Mutating a minibinder against a Luteolibacter DUF393 protein

The target was a DUF393 domain-containing protein from Luteolibacter.

Target sequence: MKTLRFYIHPECERCRRLSHFHRRFDWQHRIEHTTRTPATGELKPGQVVAQDIESGEYFQGHRAIQALCRTIPLYRIFLPLFWLKPVRDKLDLQLSGCVNGLCEV

Starting binder: NLLKKQLELFEDFLKGEEFYIENPPKEYEDDPFGDNYKPSKEEDEFISKMMRKMIKLRIEIDKALQ

The two are predicted to dock like this:
Amino acid sequence: MKTLRFYIHPECERCRRLSHFHRRFDWQHRIEHTTRTPATGELKPGQVVAQDIESGEYFQGHRAIQALCRTIPLYRIFLPLFWLKPVRDKLDLQLSGCVNGLCEV
Amino acid sequence: NLLKKQLELFEDFLKGEEFYIENPPKEYEDDPFGDNYKPSKEEDEFISKMMRKMIKLRIEIDKALQ
């Protein structure tokens, strides 16, 4: 049963490749990956948004990655790292979208 | 300590993402997320190696929380 919807920008090939990578670890198939626009607004290339399907709550930036780690059982080993501000700040920077025409995250 | 090991594994995991980005599965218009993609032997071995590292760390975490 899908529990998390993960939104990526349709023109971000890096994002699609990473979604495919994460699907290899999601053997319970809990994540719905989509290029549709979330209700929070259009994404910039490189930005991601996660949505808890049951509650409807949206997560942006590092919180989207945190939601991903809550959803994939093996990724839960990474959850304590989100208490570290340097980790949160690095993820928020990497997921801010294109910088000077560069869309790498 | 365990936090240092978790951070080191997270960094290795991110390097694994770079491998995947540099060696992407082929994407087709009607299968953009690779739902029907069949991985190569090399890809399967890479993923299996990462899973074993993650399982090993999980066991260490569980042991420390007894």

Every structure and binding outcome here came from computed predictions, and none was measured.

Step 1 made R58L in the starting binder, the first working design, and predicted binding was reduced. Arg58, on the binder's second helix, had rested against target Ile77, and leucine did the same. The contacts did not explain the loss, though the charge or length of arginine may have mattered. Arg58 stayed.

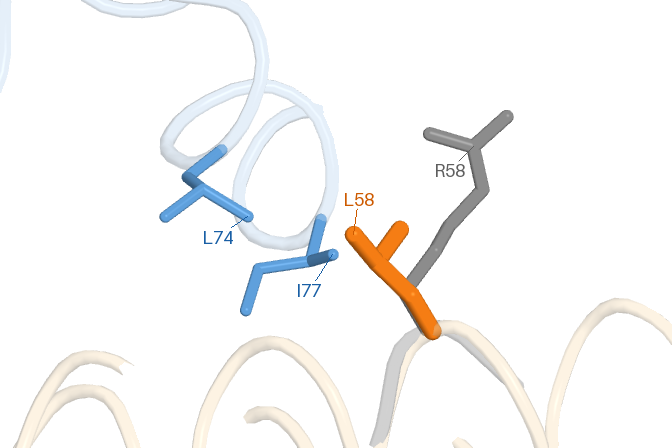
R58L beside target Leu74 and Ile77, with the old side chain in gray, the new one in orange and target residues in blue. These views use one predicted model apiece and draw its polar contacts as dashes; the text follows the consensus of the predictions, so the two can differ.

Step 2, Y20N/I21K/I61V, was predicted to leave the binder holding the target less tightly. On the binder's first helix, Tyr20 had lain against target His20 and Phe21, and Ile21 against target Arg14, Arg17 and Leu18. Binder Ile61 had touched target Ile77. The mutant could not be placed reliably, so its contacts were unknown. Losing a ring and putting lysine near two arginines were both plausible costs, and the set was dropped.

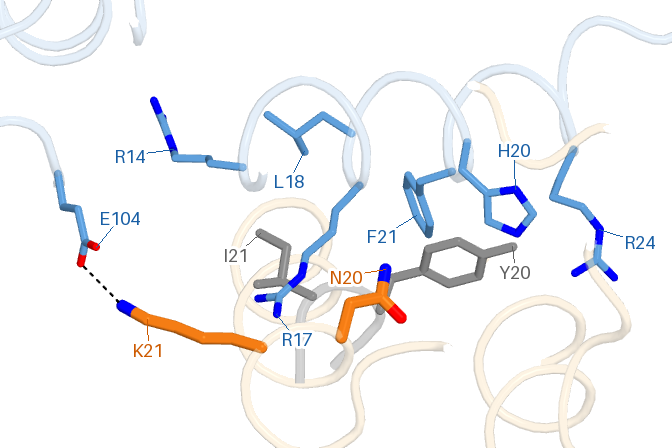
Y20N and I21K near target Arg14, Arg17, Leu18, His20 and Phe21.

When P25M entered the working design in step 3, modelled binding improved. Pro25, in the loop between the binder's helices, had touched target His20, and methionine kept that contact. Farther away, binder Leu3 gained target Leu81, and binder Phe10 gained target Ile65 and Phe82. Removing a rigid proline may have let the first helix settle more favorably. P25M was carried forward.

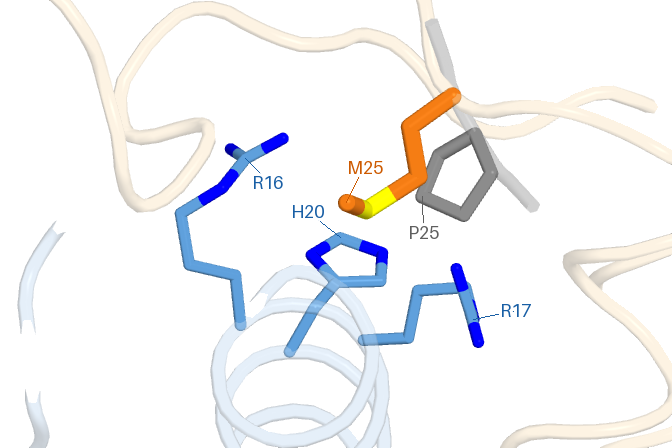
P25M with target Arg16, Arg17 and His20.

Step 4 tried E17M/P32Y/M51I, which, per the model, enhanced recognition of the target. On the first helix, binder Glu17 had formed salt bridges with target Arg14 and Arg17, whereas methionine lay against target Leu18, Phe21 and His22, a largely nonpolar patch suited to its flexible chain. Binder Pro32 had only grazed target Arg16, while tyrosine hydrogen-bonded to target Lys2 and leaned on Arg23. Binder position 51 met target Phe25 and Trp27 either way. No single mutation could be credited, and all three joined the working design.

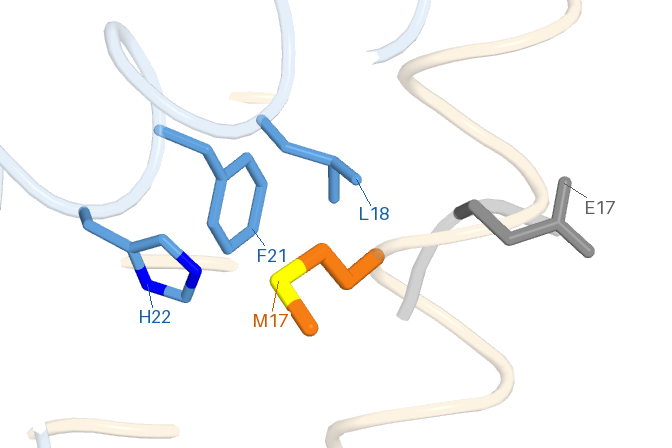
E17M near target Leu18, Phe21 and His22, with the old binder laid onto the new pose.

With P24F/Y32E in step 5, the binder's predicted hold tightened. Binder Pro24 had rested on target Arg17, which phenylalanine only brushed. Binder Glu32 gave up the tyrosine's bond to target Lys2 and made a backbone hydrogen bond with target Arg23. Nearby, binder Met25 gained contact with target Arg17 and His20, and binder Tyr20 a hydrogen bond to target Arg24. The benefit may therefore have come from a reseated loop more than from either new side chain. Both mutations were kept.

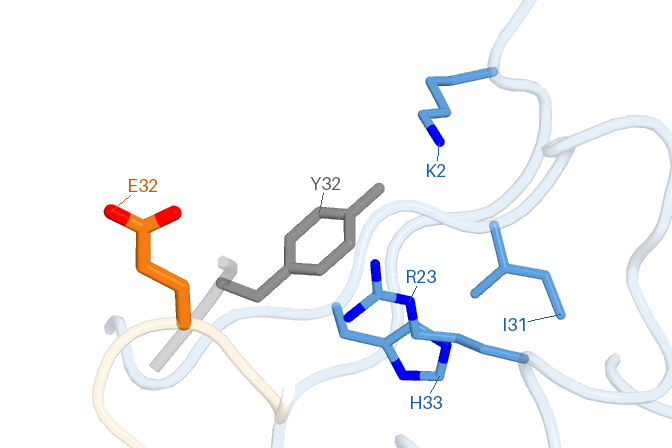
Y32E with target Lys2, Arg23, Ile31 and His33.

For R58K, step 6, the computed binding outlook was neutral. Lysine touched target Ile77 as arginine had. Set beside the leucine of step 1, this suggested that the position preferred a long, positively charged side chain, whose carbon stem could meet a nonpolar partner while its tip stayed in water. The working design kept Arg58.

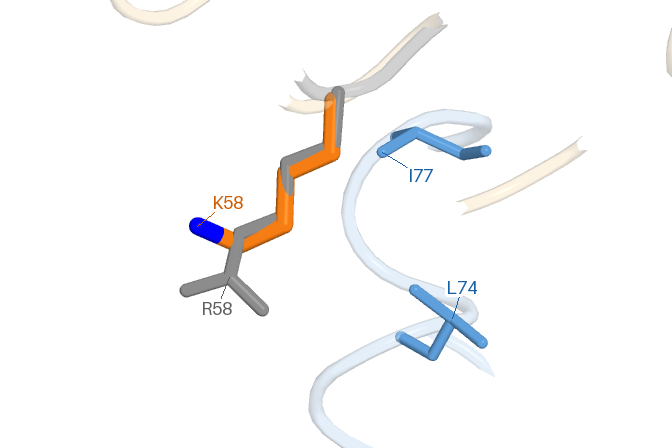
R58K beside target Leu74 and Ile77.

After I51M in step 7, predicted binding was essentially unchanged. The restored methionine on the second helix covered target Phe25, Trp27 and Leu74, just as isoleucine did. Either hydrophobic residue seemed to serve, which hinted that the gain in step 4 owed more to the other two mutations. Ile51 remained.

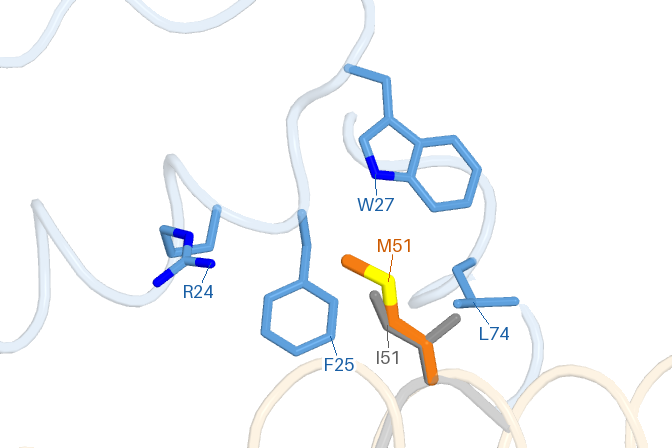
I51M with target Arg24, Phe25, Trp27 and Leu74.

Step 8, D35E, was predicted to leave the binder attached about as tightly as before. Both acids formed a salt bridge from the binder's loop to target Arg23, so the pairing apparently tolerated an extra methylene without profiting from it. Asp35 was retained.

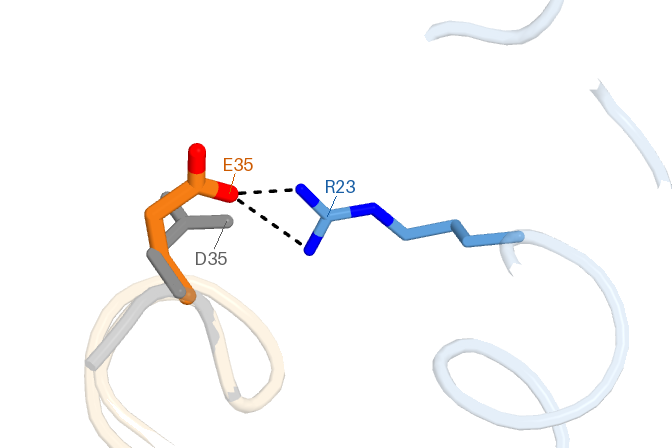
D35E beside target Arg23.

When D35E/I51M/R58K were introduced together in step 9, modelled binding hardly moved. Binder Glu35 still paired with target Arg23, binder Met51 still covered target Phe25, Trp27 and Leu74, and binder Lys58 still met target Ile77. These conservative mutations offered no more together than apart, and none was adopted.

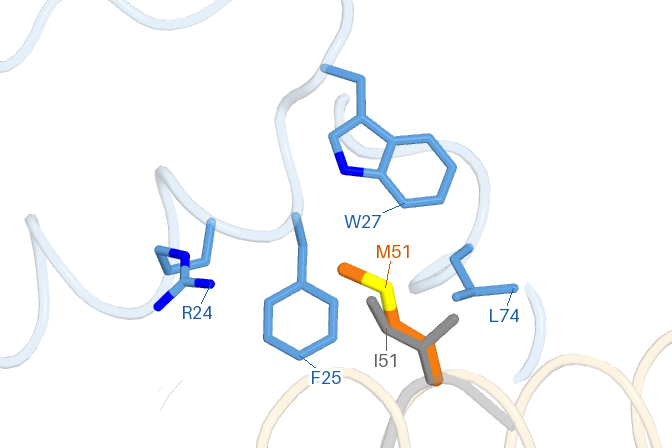
I51M from the triple mutant, among target Arg24, Phe25, Trp27 and Leu74.

Step 10 made E8K/E32F, which the model suggested left recognition intact. Binder position 8 had no lasting contact with either charge. In the loop, binder Phe32 reached target Ile8, Pro10, Arg16 and Thr35, and the backbone hydrogen bond moved from target Arg23 to Arg16. Meanwhile, binder Asp30 lost its salt bridge to target Arg16. The added nonpolar contact brought no net benefit, and the working design stood.

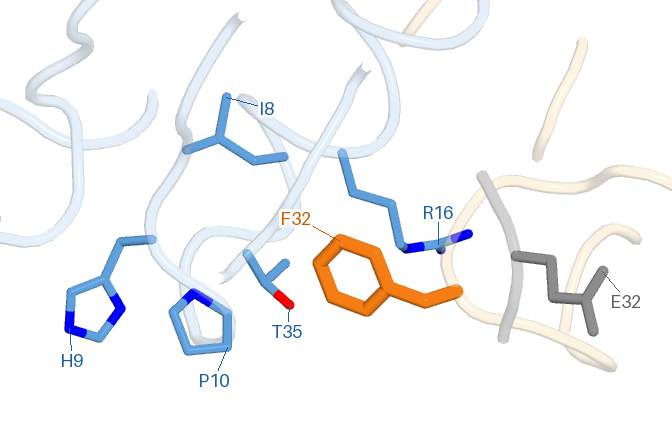
E32F near target Ile8, Pro10, Arg16 and Thr35, with the old binder overlaid on the new pose.

With L3M/E18L/R58V in step 11, the predicted hold loosened sharply. Binder Leu3 had touched target Pro80 and Leu84, and binder Glu18 had paired with target Arg14, but neither replacement found a steady partner. Binder Val58 sat against target Phe21, Phe25, Tyr75 and Phe78 instead of Ile77. That patch normally held binder Phe13, which suggested a substantial shift in how the binder sat. The cause could not be assigned to one mutation, and all were discarded.

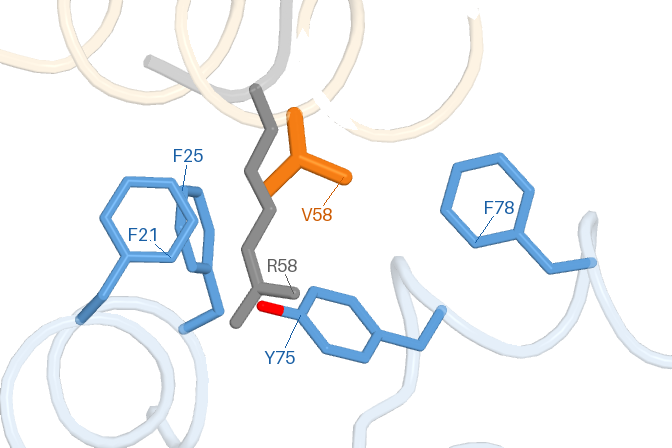
R58V with target Phe21, Phe25, Tyr75 and Phe78, the old binder superposed on the new pose.

For F10L/F33N, step 12, the computed outlook for binding was negative. Binder Leu10 preserved the contacts with target Phe78 and Leu81. In the loop, binder Phe33 had nestled among target Ile8, Arg16, Ser19, His33, Thr34 and Thr35, with backbone hydrogen bonds to target His20 and Arg23. The smaller, polar asparagine held none of these steadily, making it the likelier cause, although it was not tested alone. The pair was rejected.

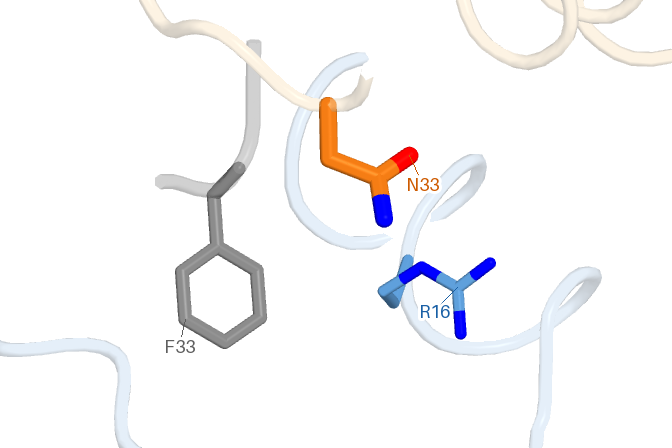
F33N near target Arg16, with the old binder laid over the new pose.

Predicted binding after E22Q/M25W/D44N, step 13, was about the same. Binder position 22 had no steady partner before or after, and binder Trp25 lay against target Arg17 and His20 much as methionine had. On the second helix, binder Asn44 replaced the salt bridge to target Arg24 with a hydrogen bond, so a neutral polar group seemed adequate in this combination. Nothing was carried forward.

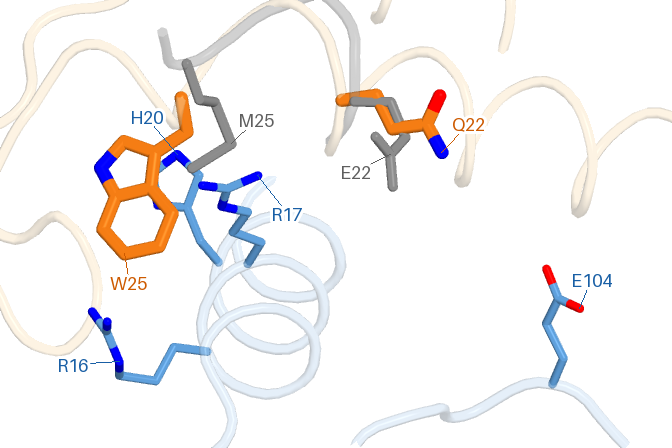
M25W and E22Q with target Arg16, Arg17, His20 and Glu104.

Step 14, L14A/M17F/P39V, was predicted to leave the binder attached far less tightly. Binder position 14 had no stable target contact in either form, binder Phe17 kept target Leu18 and Phe21 and added Arg14, and binder Val39 touched target Arg24 as proline had. Binder Glu29 did come near the like-charged target Glu13, but the contacts did not clearly explain so large a loss. Crowding by the new ring or a change in the binder's own fold may have contributed. The set was dropped.

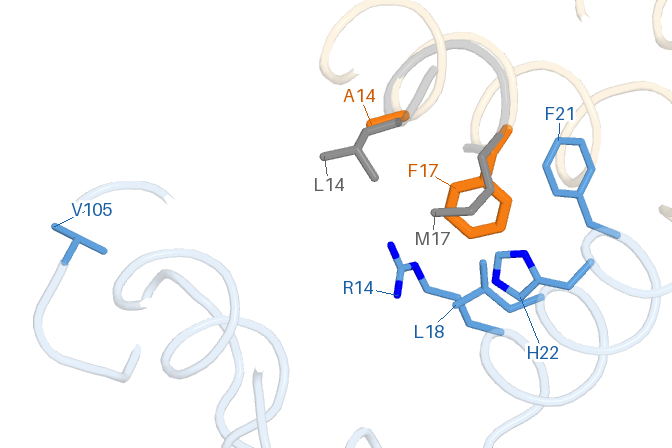
M17F and L14A near target Arg14, Leu18, Phe21 and His22.

When I51M/R58K went into the working design in step 15, computed binding stayed essentially level. Both second-helix positions kept their target partners, Phe25, Trp27 and Leu74 for the methionine and Ile77 for the lysine. Binder Ile55 gained target Leu74, as in steps 6, 7 and 9, again with no evident benefit. The pair was not retained.

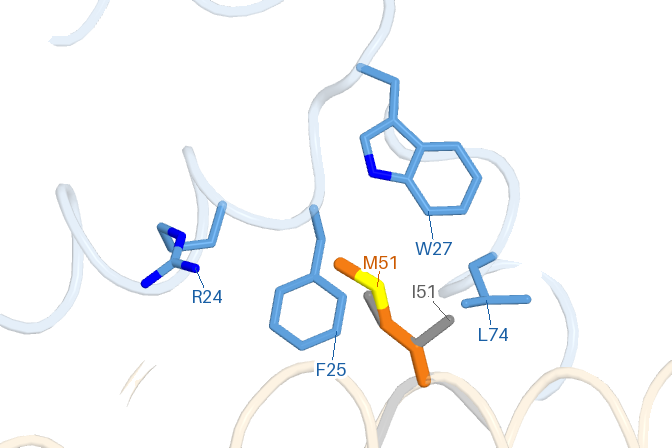
I51M from the double mutant, beside target Arg24, Phe25, Trp27 and Leu74.

Step 16 tried E11A/F13Y/I21F, which, according to the model, severely impaired recognition. Binder Glu11 had no steady partner, but binder Phe13 had sat among target Phe21, Phe25, Tyr75 and Phe78, and binder Ile21 against target Arg17 and Leu18. No dependable arrangement emerged for the mutant. Burying a hydroxyl in the aromatic cluster or forcing a ring into the isoleucine's space could each have been costly, though both remained conjecture. The working design was left as it was.

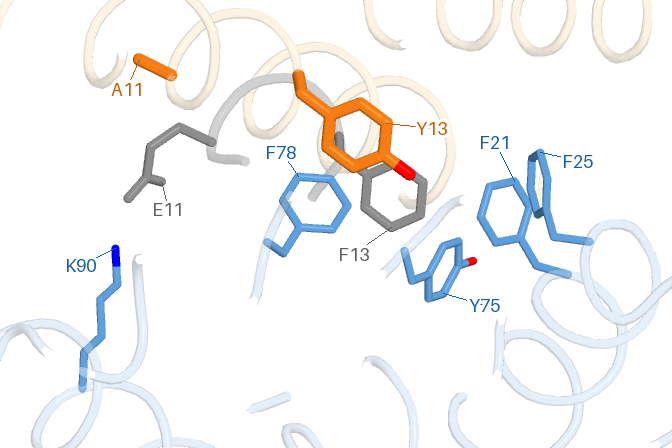
F13Y and E11A with target Phe21, Phe25, Tyr75, Phe78 and Lys90.

With L14F/F33H in step 17, the modelled grip on the target loosened. Binder Phe14 gained a contact with target Gln94, but histidine at binder position 33 did not hold the site around target Ile8 and Thr35, and binder Asp35 lost its salt bridge to target Arg23. Together with step 12, this suggested that the site preferred a large nonpolar ring to a polar replacement, even an aromatic one. Neither mutation was kept.

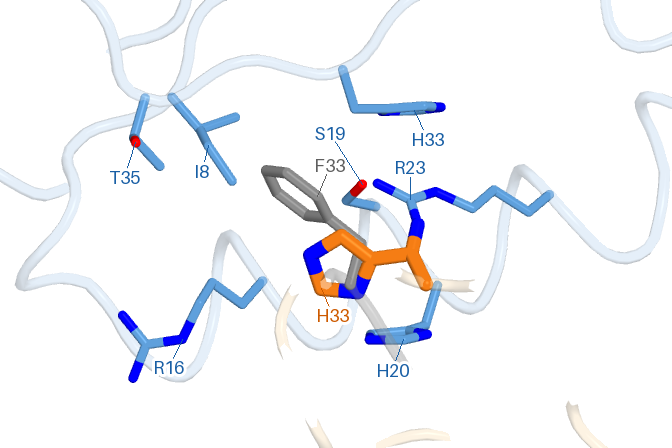
F33H near target Ile8, Arg16, Ser19, Arg23, His33 and Thr35.

For M17K/E18Q, step 18, the predicted binding outlook was neutral. Binder Lys17 lay along target Leu18 and Phe21, its carbon chain presumably standing in for methionine, and hydrogen-bonded to the backbone of target Val105. Binder Gln18 exchanged the salt bridge with target Arg14 for a hydrogen bond and also reached target Glu104. Binder Glu22 took up the pairing with target Arg14, perhaps compensating. Met17 and Glu18 stayed in the working design.

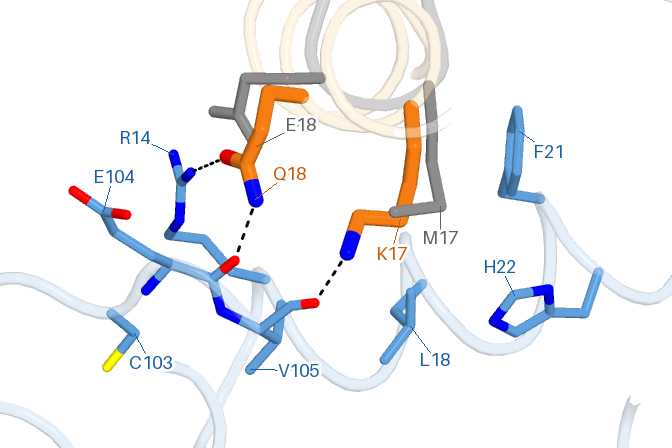
M17K and E18Q with target Arg14, Leu18, Phe21, Glu104 and Val105.

After F10Y/M25L/D30E in step 19, expected binding was little changed. Binder Tyr10 kept target Phe78 and Leu81, suggesting room for a hydroxyl there, and binder Leu25 kept target Arg17 and His20. Binder Glu30 lost the aspartate's salt bridge to target Arg16, a link that had also vanished without net cost in steps 10, 13 and 18. The mutations were not adopted.

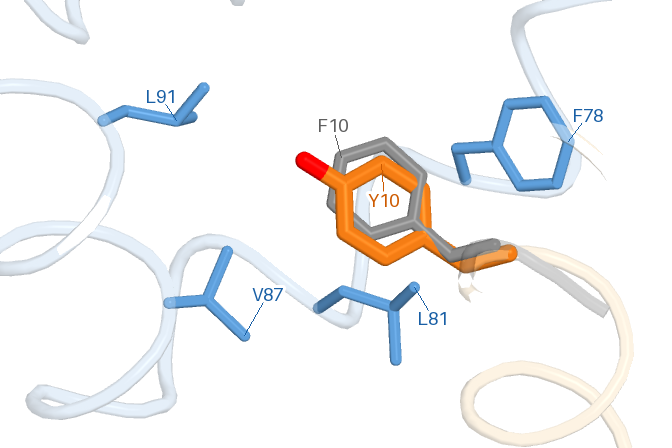
F10Y beside target Phe78, Leu81, Val87 and Leu91.

The best design overall was the one reached in step 5. It carried E17M/P24F/P25M/P32E/M51I relative to the start and was predicted to bind far better, with a confidently modelled interface.

Final binder: NLLKKQLELFEDFLKGMEFYIENFMKEYEDDEFGDNYKPSKEEDEFISKMIRKMIKLRIEIDKALQ

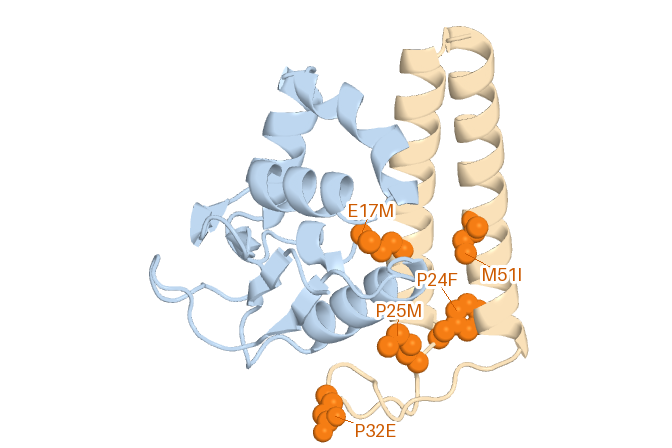
The whole final complex, with the target in pale blue, the binder in pale orange and side chains that differ from the start as orange spheres.

Overall, the predictions favored a binder that covered the target's hydrophobic face of Phe21, Phe25, Leu74, Tyr75, Ile77, Phe78 and Leu81. Binder Phe13 and Met54 sat at its center, flanked by Phe10, Ile47 and Ile51, although Ile47 and Met54 were never varied. On the binder, isoleucine or methionine suited position 51, a long flexible chain suited 17, and arginine or lysine suited 58. In the binder's loop, the predictions favored phenylalanine at 33 and methionine over proline at 25, where leucine and tryptophan were also tolerated in combinations. Either acid at binder position 35 could pair with target Arg23, while the salt bridges from binder positions 18, 30 and 44 appeared replaceable.

The predictions argued against short aliphatic residues at binder position 58. Less certainly, because the mutations came in groups, they also disfavored polar replacements for binder Phe33, tyrosine in place of Phe13, lysine or phenylalanine in place of Ile21, and the combination L14A/M17F/P39V.